# Editing a minibinder against splicing factor YJU2

The target is Brassica splicing factor YJU2, possibly a single domain of it: MAELRFMLPVPARCNKCGNYMSEGTKFNSRVEQVTEETYLGIKIYRFYFKCTNCSAQLTIKTDPTNCGYLLFA

The starting minibinder has 88 residues: NNQQLQQQYAKQLQKYKKYYSDNEWDFLMEQLIENGAELSKRKGSPISFDDFEALFRLLSKMLSGIKFSKKDRKDMMRLKRKYGLAAQ

## The site

The binder sits against the target's strands and neighbouring loops. Binder helix 2 runs from target Ala2 and Leu4, past Tyr45, to the turn around Gly41. Helix 3 meets target Tyr45, Thr62 and Tyr69 and bonds to the backbone of target Met7. The following loop and helix 4 cover target Cys67.

All structures here, and all verdicts on whether binding rises, falls or holds, are computed rather than measured. Each mutant is compared with the parent sequence, meaning the best design up to that point. Residues belong to the binder unless marked as the target's.

## p.Gln31Ile + p.Ser64Val + p.Ile66Trp

Gln31 in helix 2 lies against target Tyr45 and hydrogen-bonds to it. Ser64 pairs backbones with target Met7, and loop residue Ile66 grazes target Met7 and Tyr69. With these edits, the binder is predicted to grip the target far worse. No reliable bound arrangement emerges. Isoleucine cannot make glutamine's hydrogen bond, which may contribute.

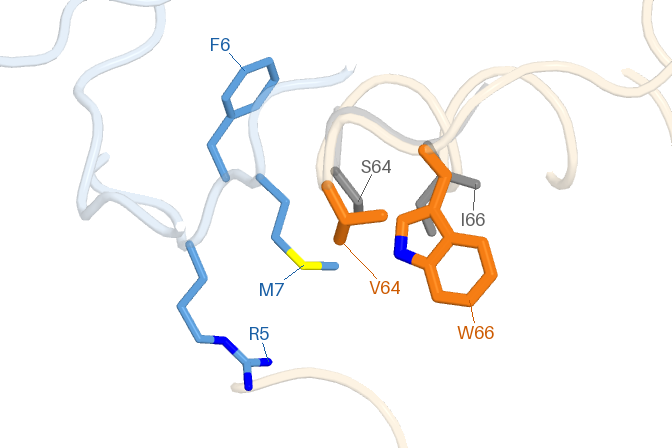
p.Ser64Val + p.Ile66Trp near target Arg5, Phe6 and Met7, with old side chains gray, new ones orange and target residues blue. Here and below, any dashes link polar atoms that lie close in one sampled model; only those that persist from model to model count as bonds in the text.

## p.Arg42Phe + p.Ser64Ile + p.Gly65Trp

Arg42 in helix 2 touches target Tyr39 and Gly41, bonding to the former's backbone. Ser64 bonds to target Met7, which Gly65 skims. If these edits are engineered in, the target is expected to find the binder a looser partner. Phe42 meets target Leu40 and Gly41, and Trp65 meets target Arg5. Ile66 gains nonpolar contacts, but lost bonds to target Glu3, Met7, Glu23 and Tyr39 probably outweigh them.

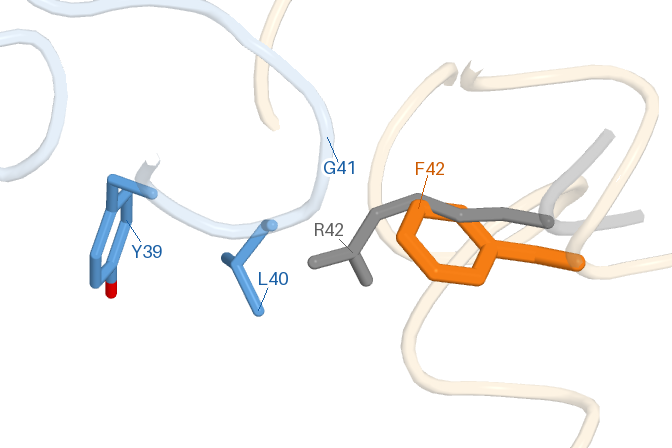
p.Arg42Phe beside target Tyr39, Leu40 and Gly41.

## p.Asn35Ile + p.Leu39Ala + p.Arg73Ile

In helix 2, Asn35 hydrogen-bonds to target Lys43 and Tyr45, while Leu39 covers target Gly41 and Ile42. Arg73 in helix 4 rests on target Cys67. When introduced together, these edits severely impair predicted binding. The binder finds no convincing placement, plausibly because it gives up both hydrogen bonds and nonpolar bulk.

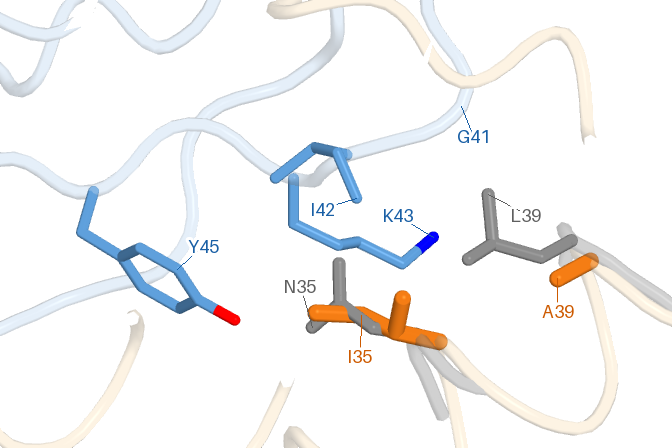
p.Asn35Ile + p.Leu39Ala overlaid on the parent's pose, near target Gly41, Ile42, Lys43 and Tyr45.

## p.Gln31Met + p.Gly65Met

Gln31 bonds to target Tyr45, and loop residue Gly65 lies just within reach of target Phe6, Met7, Pro9 and Tyr69. With both methionines, the modelled grip is much weaker. The bound geometry is uncertain, but a lost hydrogen bond or a crowded loop could be responsible.

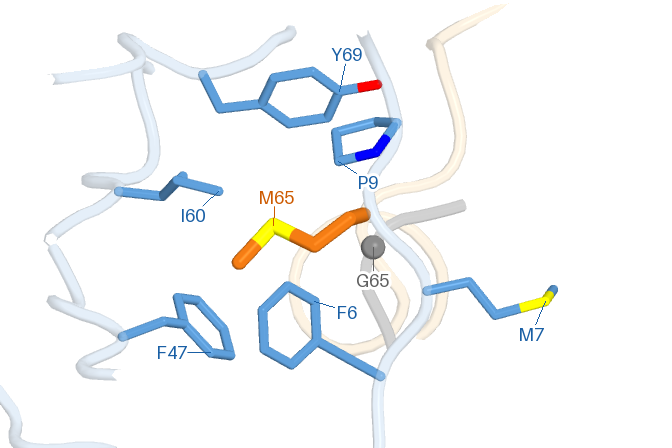
p.Gly65Met among target Phe6, Met7, Pro9 and Tyr69.

## p.Leu55His + p.Ser60Val + p.Gly65Asp

In helix 3, Leu55 brushes target Ile42 and Ser60 has no lasting partner. Gly65 sits near target Phe6 and Pro9. Given these edits, the target is expected to find the binder a far looser partner. No dependable complex results. Aspartate may be costly in glycine's largely nonpolar surroundings.

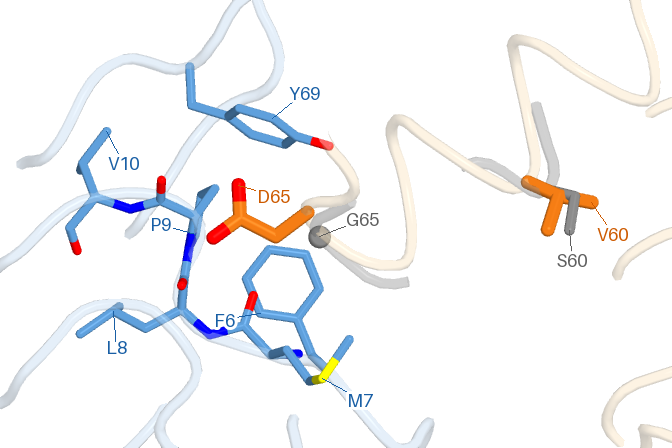
p.Ser60Val + p.Gly65Asp overlaid on the parent's pose, near target Phe6, Met7, Pro9 and Tyr69.

## p.Asn23Asp + p.Glu38Lys + p.Arg42His

Along helix 2, Asn23 and Arg42 bond to the backbones of target Glu3 and Tyr39 respectively, and Glu38 touches target Gly41. When introduced, these edits impair computed binding. Lys38 lies against target Lys43, while Asp23 and His42 disengage. The lost bonds and the meeting of two positive side chains are both possible causes.

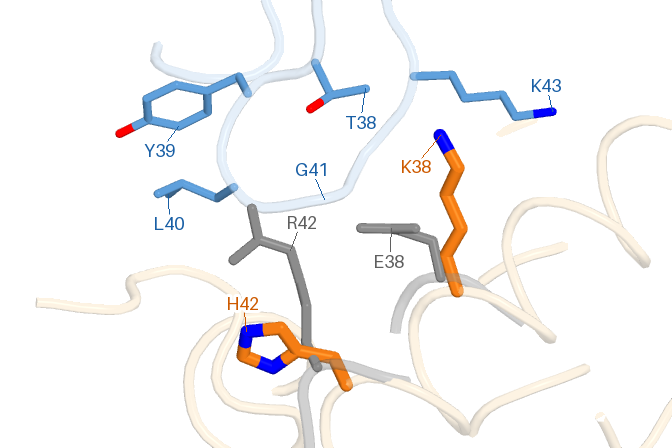
p.Glu38Lys + p.Arg42His beside target Tyr39, Gly41 and Lys43.

## p.Asn35Asp + p.Leu55Met

Asn35 bonds to target Tyr45 and the backbone of target Lys43, while Leu55 hardly reaches target Ile42. With this pair, the binder is predicted to grip about the same. Asp35 forms a salt bridge with target Lys43, and Met55 makes no stable contact. That bridge and new bonds to target Arg5 may offset the hydrogen bonds lost at positions 23 and 35.

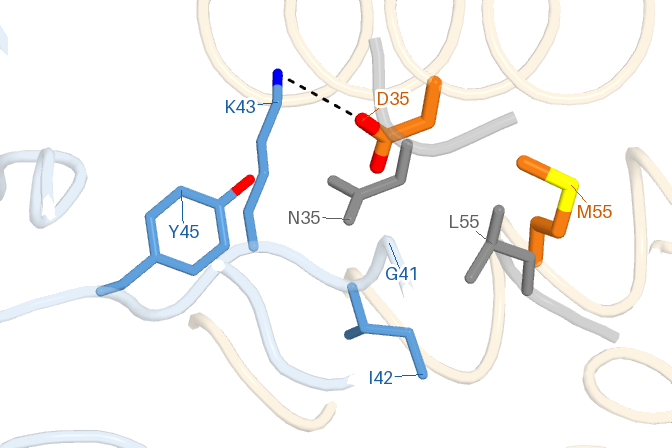
p.Asn35Asp + p.Leu55Met near target Ile42, Lys43 and Tyr45.

## p.Ala10Glu + p.Arg42His + p.Met62Leu

Ala10 in helix 1 is off the interface, and Arg42 bonds to target Tyr39. Met62 in helix 3 touches target Thr62 and bonds through its backbone to target Tyr69. If these edits are made, the target is expected to find an essentially unchanged partner. Leu62 keeps those contacts and also leans on target Tyr69, His42 only grazes target Leu40, and Glu10 stays free. Arginine therefore seems dispensable at 42, at least in this combination.

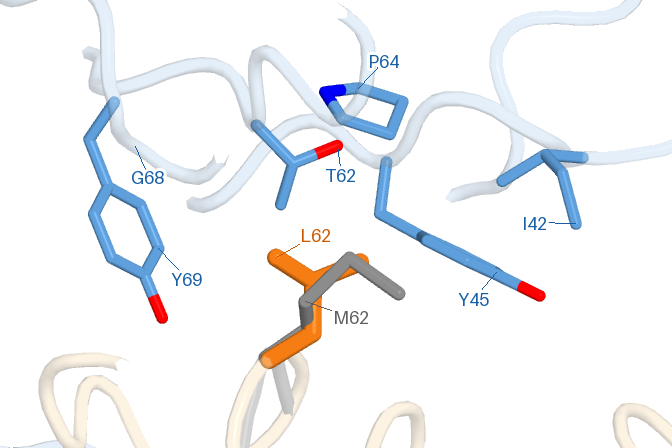
p.Met62Leu among target Tyr45, Thr62 and Tyr69.

## p.Phe27Trp + p.Gln31Phe + p.Glu38Ser

Phe27 in helix 2 fits against target Ala2, Leu4 and Val31. Gln31 and Glu38 meet target Tyr45 and Gly41 respectively. When introduced, these edits greatly impair modelled binding. No trustworthy placement appears. Two enlarged side chains a helical turn apart may overfill this face.

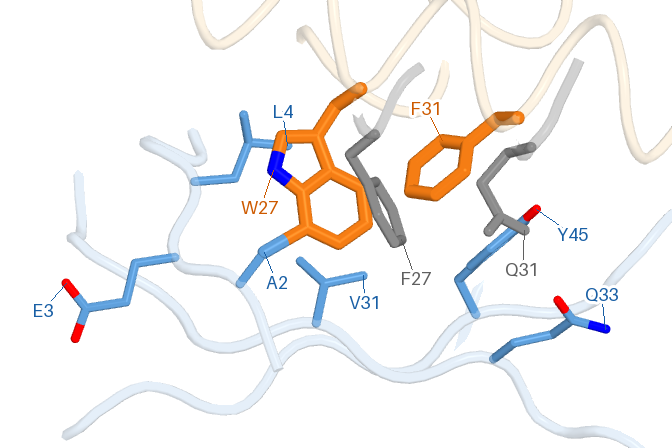
p.Phe27Trp + p.Gln31Phe near target Ala2, Leu4, Val31 and Tyr45.

## p.Asn23Arg + p.Met62Asp + p.Ile66Trp

Asn23 bonds to target Glu3, Met62 rests on target Thr62, and Ile66 skims target Met7 and Tyr69. With these edits, the predicted grip is far worse. The complex is poorly defined. Since leucine is tolerated at 62, placing a charge there is a reasonable suspect, though the other edits could matter as much.

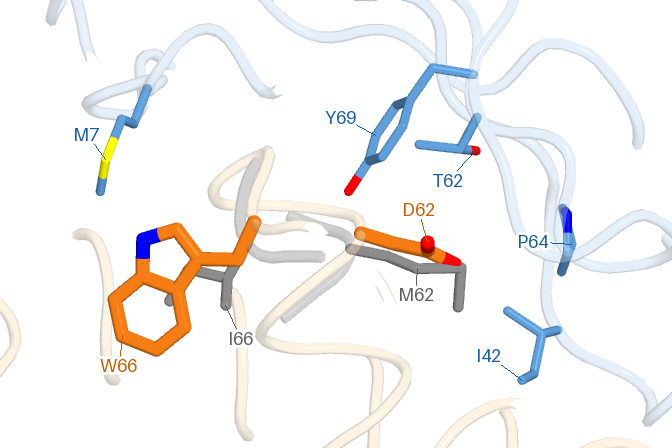
p.Met62Asp + p.Ile66Trp near target Met7, Thr62 and Tyr69.

## p.Gln31Trp + p.Leu39Asn

Gln31 engages target Tyr45, and Leu39 covers target Gly41 and Ile42. If both are replaced, the target is expected to find the binder a much looser partner. New contacts cannot be assigned reliably. A bulky ring at a hydrogen-bonding position and an amide at a nonpolar one may both be mismatches.

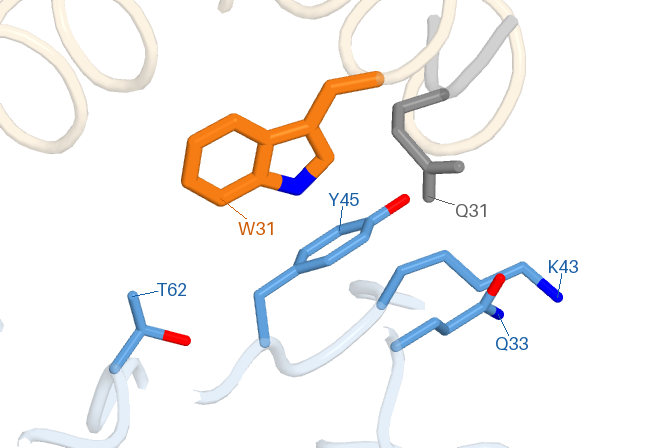
p.Gln31Trp beside target Gln33, Lys43 and Tyr45.

## p.Gln31Met + p.Phe68Asn + p.Lys80Val

Gln31 bonds to target Tyr45, loop residue Phe68 covers target Cys67, and Lys80 in helix 4 brushes target Pro64 and Thr65. When introduced, these edits sharply impair predicted binding. As with every mutant lacking Gln31, no clear binding mode emerges. Its amide probably matters, although it is never edited alone.

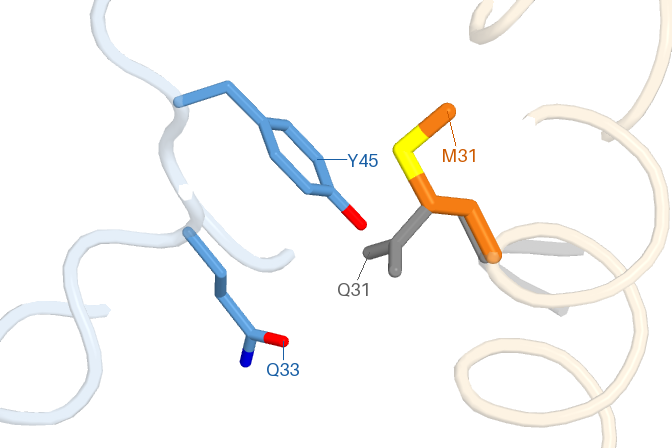
p.Gln31Met beside target Gln33 and Tyr45.

## p.Gln7Lys + p.Asp26Asn + p.Lys80Met

Gln7 in helix 1 and Asp26 in helix 2 lack lasting target contacts, and Lys80 only skims target Pro64 and Thr65. With these edits, the binder is predicted to grip better. Met80 settles onto target Tyr39, Leu40 and Ile42, while Lys7 and Asn26 remain unengaged. A flexible nonpolar side chain covering this hydrophobic patch is the likeliest explanation. All three edits enter the parent sequence.

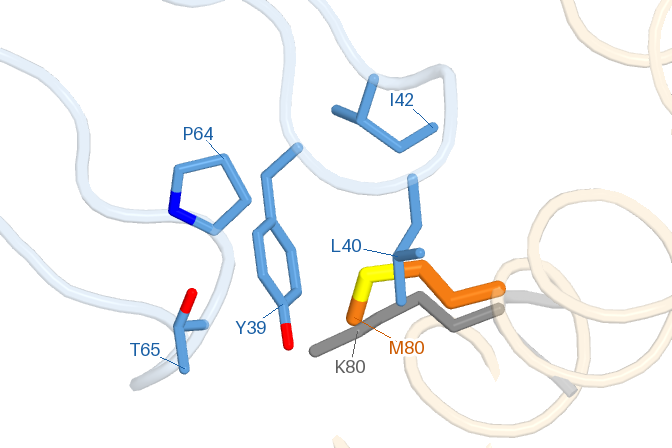
p.Lys80Met with target Tyr39, Leu40, Ile42, Pro64 and Thr65.

## p.Asn35Ile + p.Met62Leu + p.Gly65Pro

Asn35 bonds to target Lys43 and Tyr45, Met62 now touches target Tyr45 as well as Thr62, and Gly65 lies near target Met7. If these edits are engineered in, the target is expected to find a far looser partner. The binder has no credible placement. Leu62 is tolerated in an earlier mutant, so suspicion falls on the lost polarity at 35 or proline's rigid backbone.

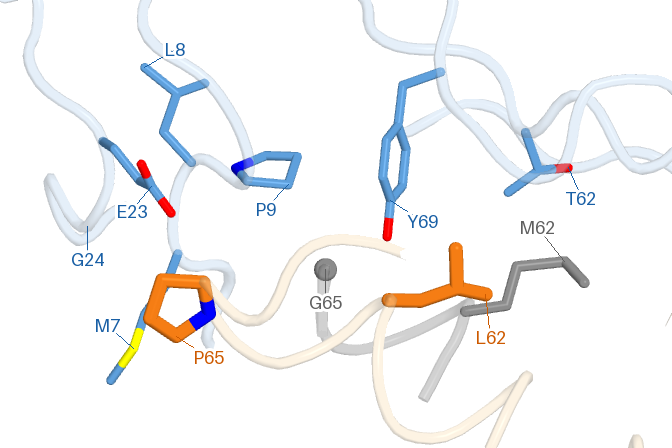
p.Met62Leu + p.Gly65Pro near target Met7, Pro9, Thr62 and Tyr69.

## p.Phe27Tyr + p.Glu34Gln + p.Lys61Tyr

Phe27 contacts target Ala2, Leu4, Val31 and Tyr45. Glu34 in helix 2 forms a salt bridge with target Lys43, and Lys61 in helix 3 grazes target Tyr69. When introduced, these edits greatly impair computed binding. The arrangement is unresolved, but burying a hydroxyl or neutralizing the bridge could each carry a cost.

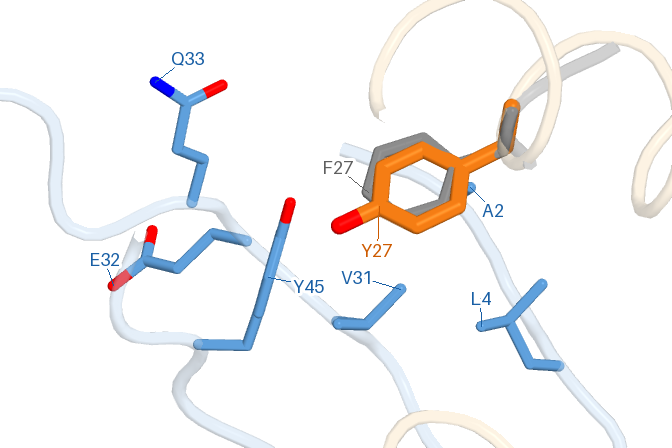
p.Phe27Tyr overlaid on the parent's pose, near target Ala2, Leu4, Val31 and Tyr45.

## p.Glu24Asp + p.Lys43Ala + p.Ser64Gln

Glu24 in helix 2 touches target Leu4 and holds target Arg5 by a salt bridge and a bond to its backbone. The binder's own Lys43 is unengaged, and Ser64 pairs backbones with target Met7. With these edits, the predicted grip is far better.

Asp24 retains all but the salt bridge, Gln64 keeps the backbone pairing, and Ala43 stays free. Elsewhere, Gln31 gains a hydrogen bond to target Lys43, and the backbones of Lys61 and Ile66 bond to target Tyr69, while some packing on target Gly41 and Tyr45 is lost. The binder may be seated more favorably, though no single edit can be credited. All three join the parent sequence.

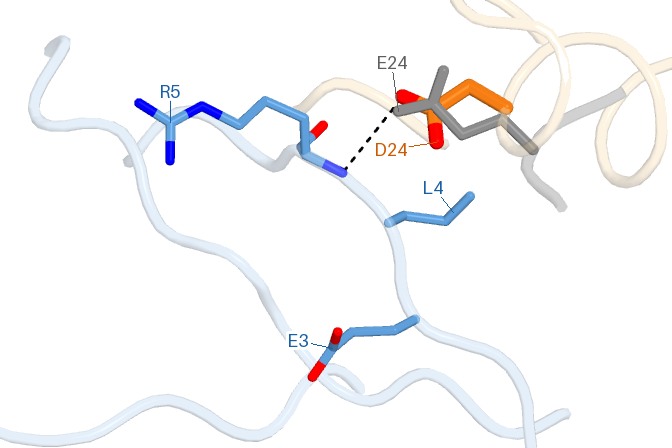
p.Glu24Asp beside target Glu3, Leu4 and Arg5.

## p.Asp24Glu + p.Met77Lys + p.Met80Lys

Asp24 meets target Leu4 and Arg5, Met77 in helix 4 has no stable partner, and Met80 covers target Tyr39, Leu40 and Ile42. Given these edits, the target is expected to find the binder a much looser partner. Glu24 regains its salt bridge and Lys77 is free, but Lys80 largely leaves the patch and Gln31 loses its bond to target Lys43. One or both reversions, at 24 and 80, probably explain the drop.

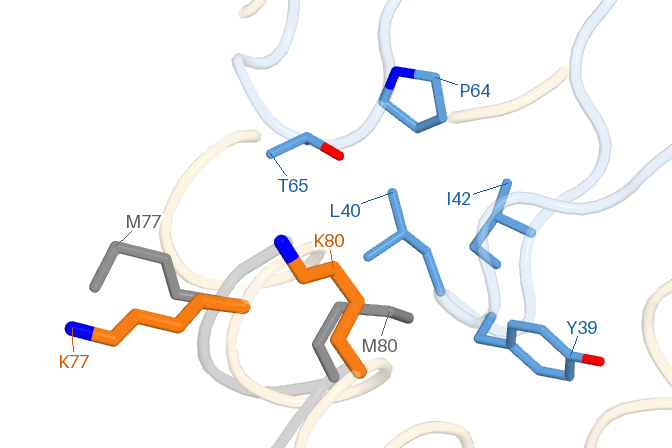
p.Met77Lys + p.Met80Lys with target Tyr39, Leu40 and Ile42.

## p.Asn23Met + p.Gln64Leu + p.Phe68Glu

Asn23 and Gln64 bond to the backbones of target Glu3 and Met7 respectively, and Phe68 covers target Cys67. When introduced, these edits severely impair modelled binding. Leu64 and Glu68 preserve their contacts, but Met23 disengages, and Gln31 and Ile66 lose their recently gained bonds. Those losses, and a charge against target Cys67, may be responsible.

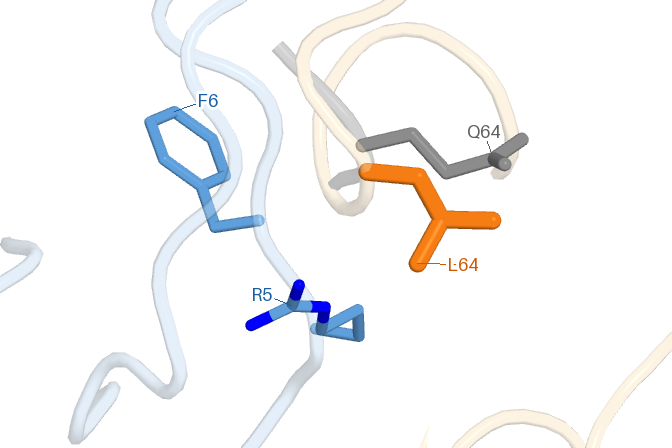
p.Gln64Leu near target Arg5 and Phe6.

## p.Ser45Lys + p.Met77Lys

Neither Ser45, in the loop after helix 2, nor Met77 touches the target consistently. With these lysines, the binder is predicted to grip better. Neither engages the target, so the contacts do not explain the gain. Both edits are kept.

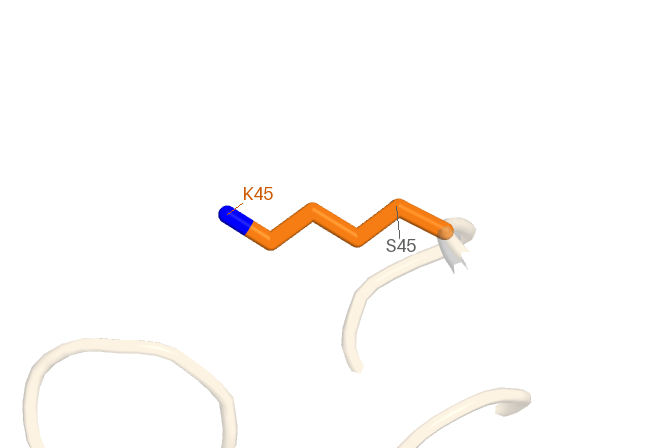
p.Ser45Lys, with no target residue close enough to draw.

## The resulting design

The best design carries p.Gln7Lys + p.Glu24Asp + p.Asp26Asn + p.Lys43Ala + p.Ser45Lys + p.Ser64Gln + p.Met77Lys + p.Lys80Met. It is predicted to bind far better than the starting binder, with a confidently modelled interface.

Its sequence is: NNQQLQKQYAKQLQKYKKYYSDNDWNFLMEQLIENGAELSKRAGKPISFDDFEALFRLLSKMLQGIKFSKKDRKDMKRLMRKYGLAAQ

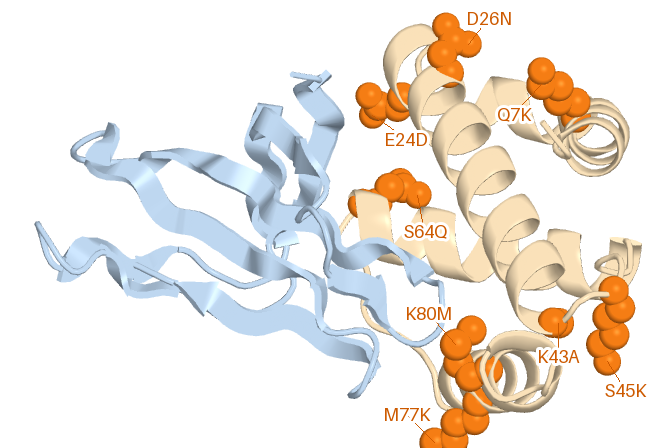
The final complex, with the target pale blue, the binder pale orange and side chains that differ from the start as orange spheres.

## What this target wants

The predictions favor a polar centre on helix 2, with Gln31, Glu34 and Asn35 engaging target Lys43 and Tyr45. Aspartate is tolerated at 35. Short polar side chains at 23 and 24 suit the backbone of target Glu3 and Arg5.

Around this centre, they favor nonpolar side chains: Phe27 on target Leu4 and Val31, Leu39 on target Ile42, methionine or leucine at 62 on target Thr62, Leu63 on target Tyr45, Phe68 on target Cys67, and Met80 on target Tyr39, Leu40 and Ile42. Positions 61, 62, 64 and 66 bond through their backbones to target Met7 or Tyr69, and Gly65 may help preserve that geometry.

The predictions argue against hydrophobic replacements at 31 or 35, any of the tested substitutes for Gly65, small or polar residues at 39, and charges at 62, 68 or 80. Because every mutant combines edits, each of these preferences remains an inference.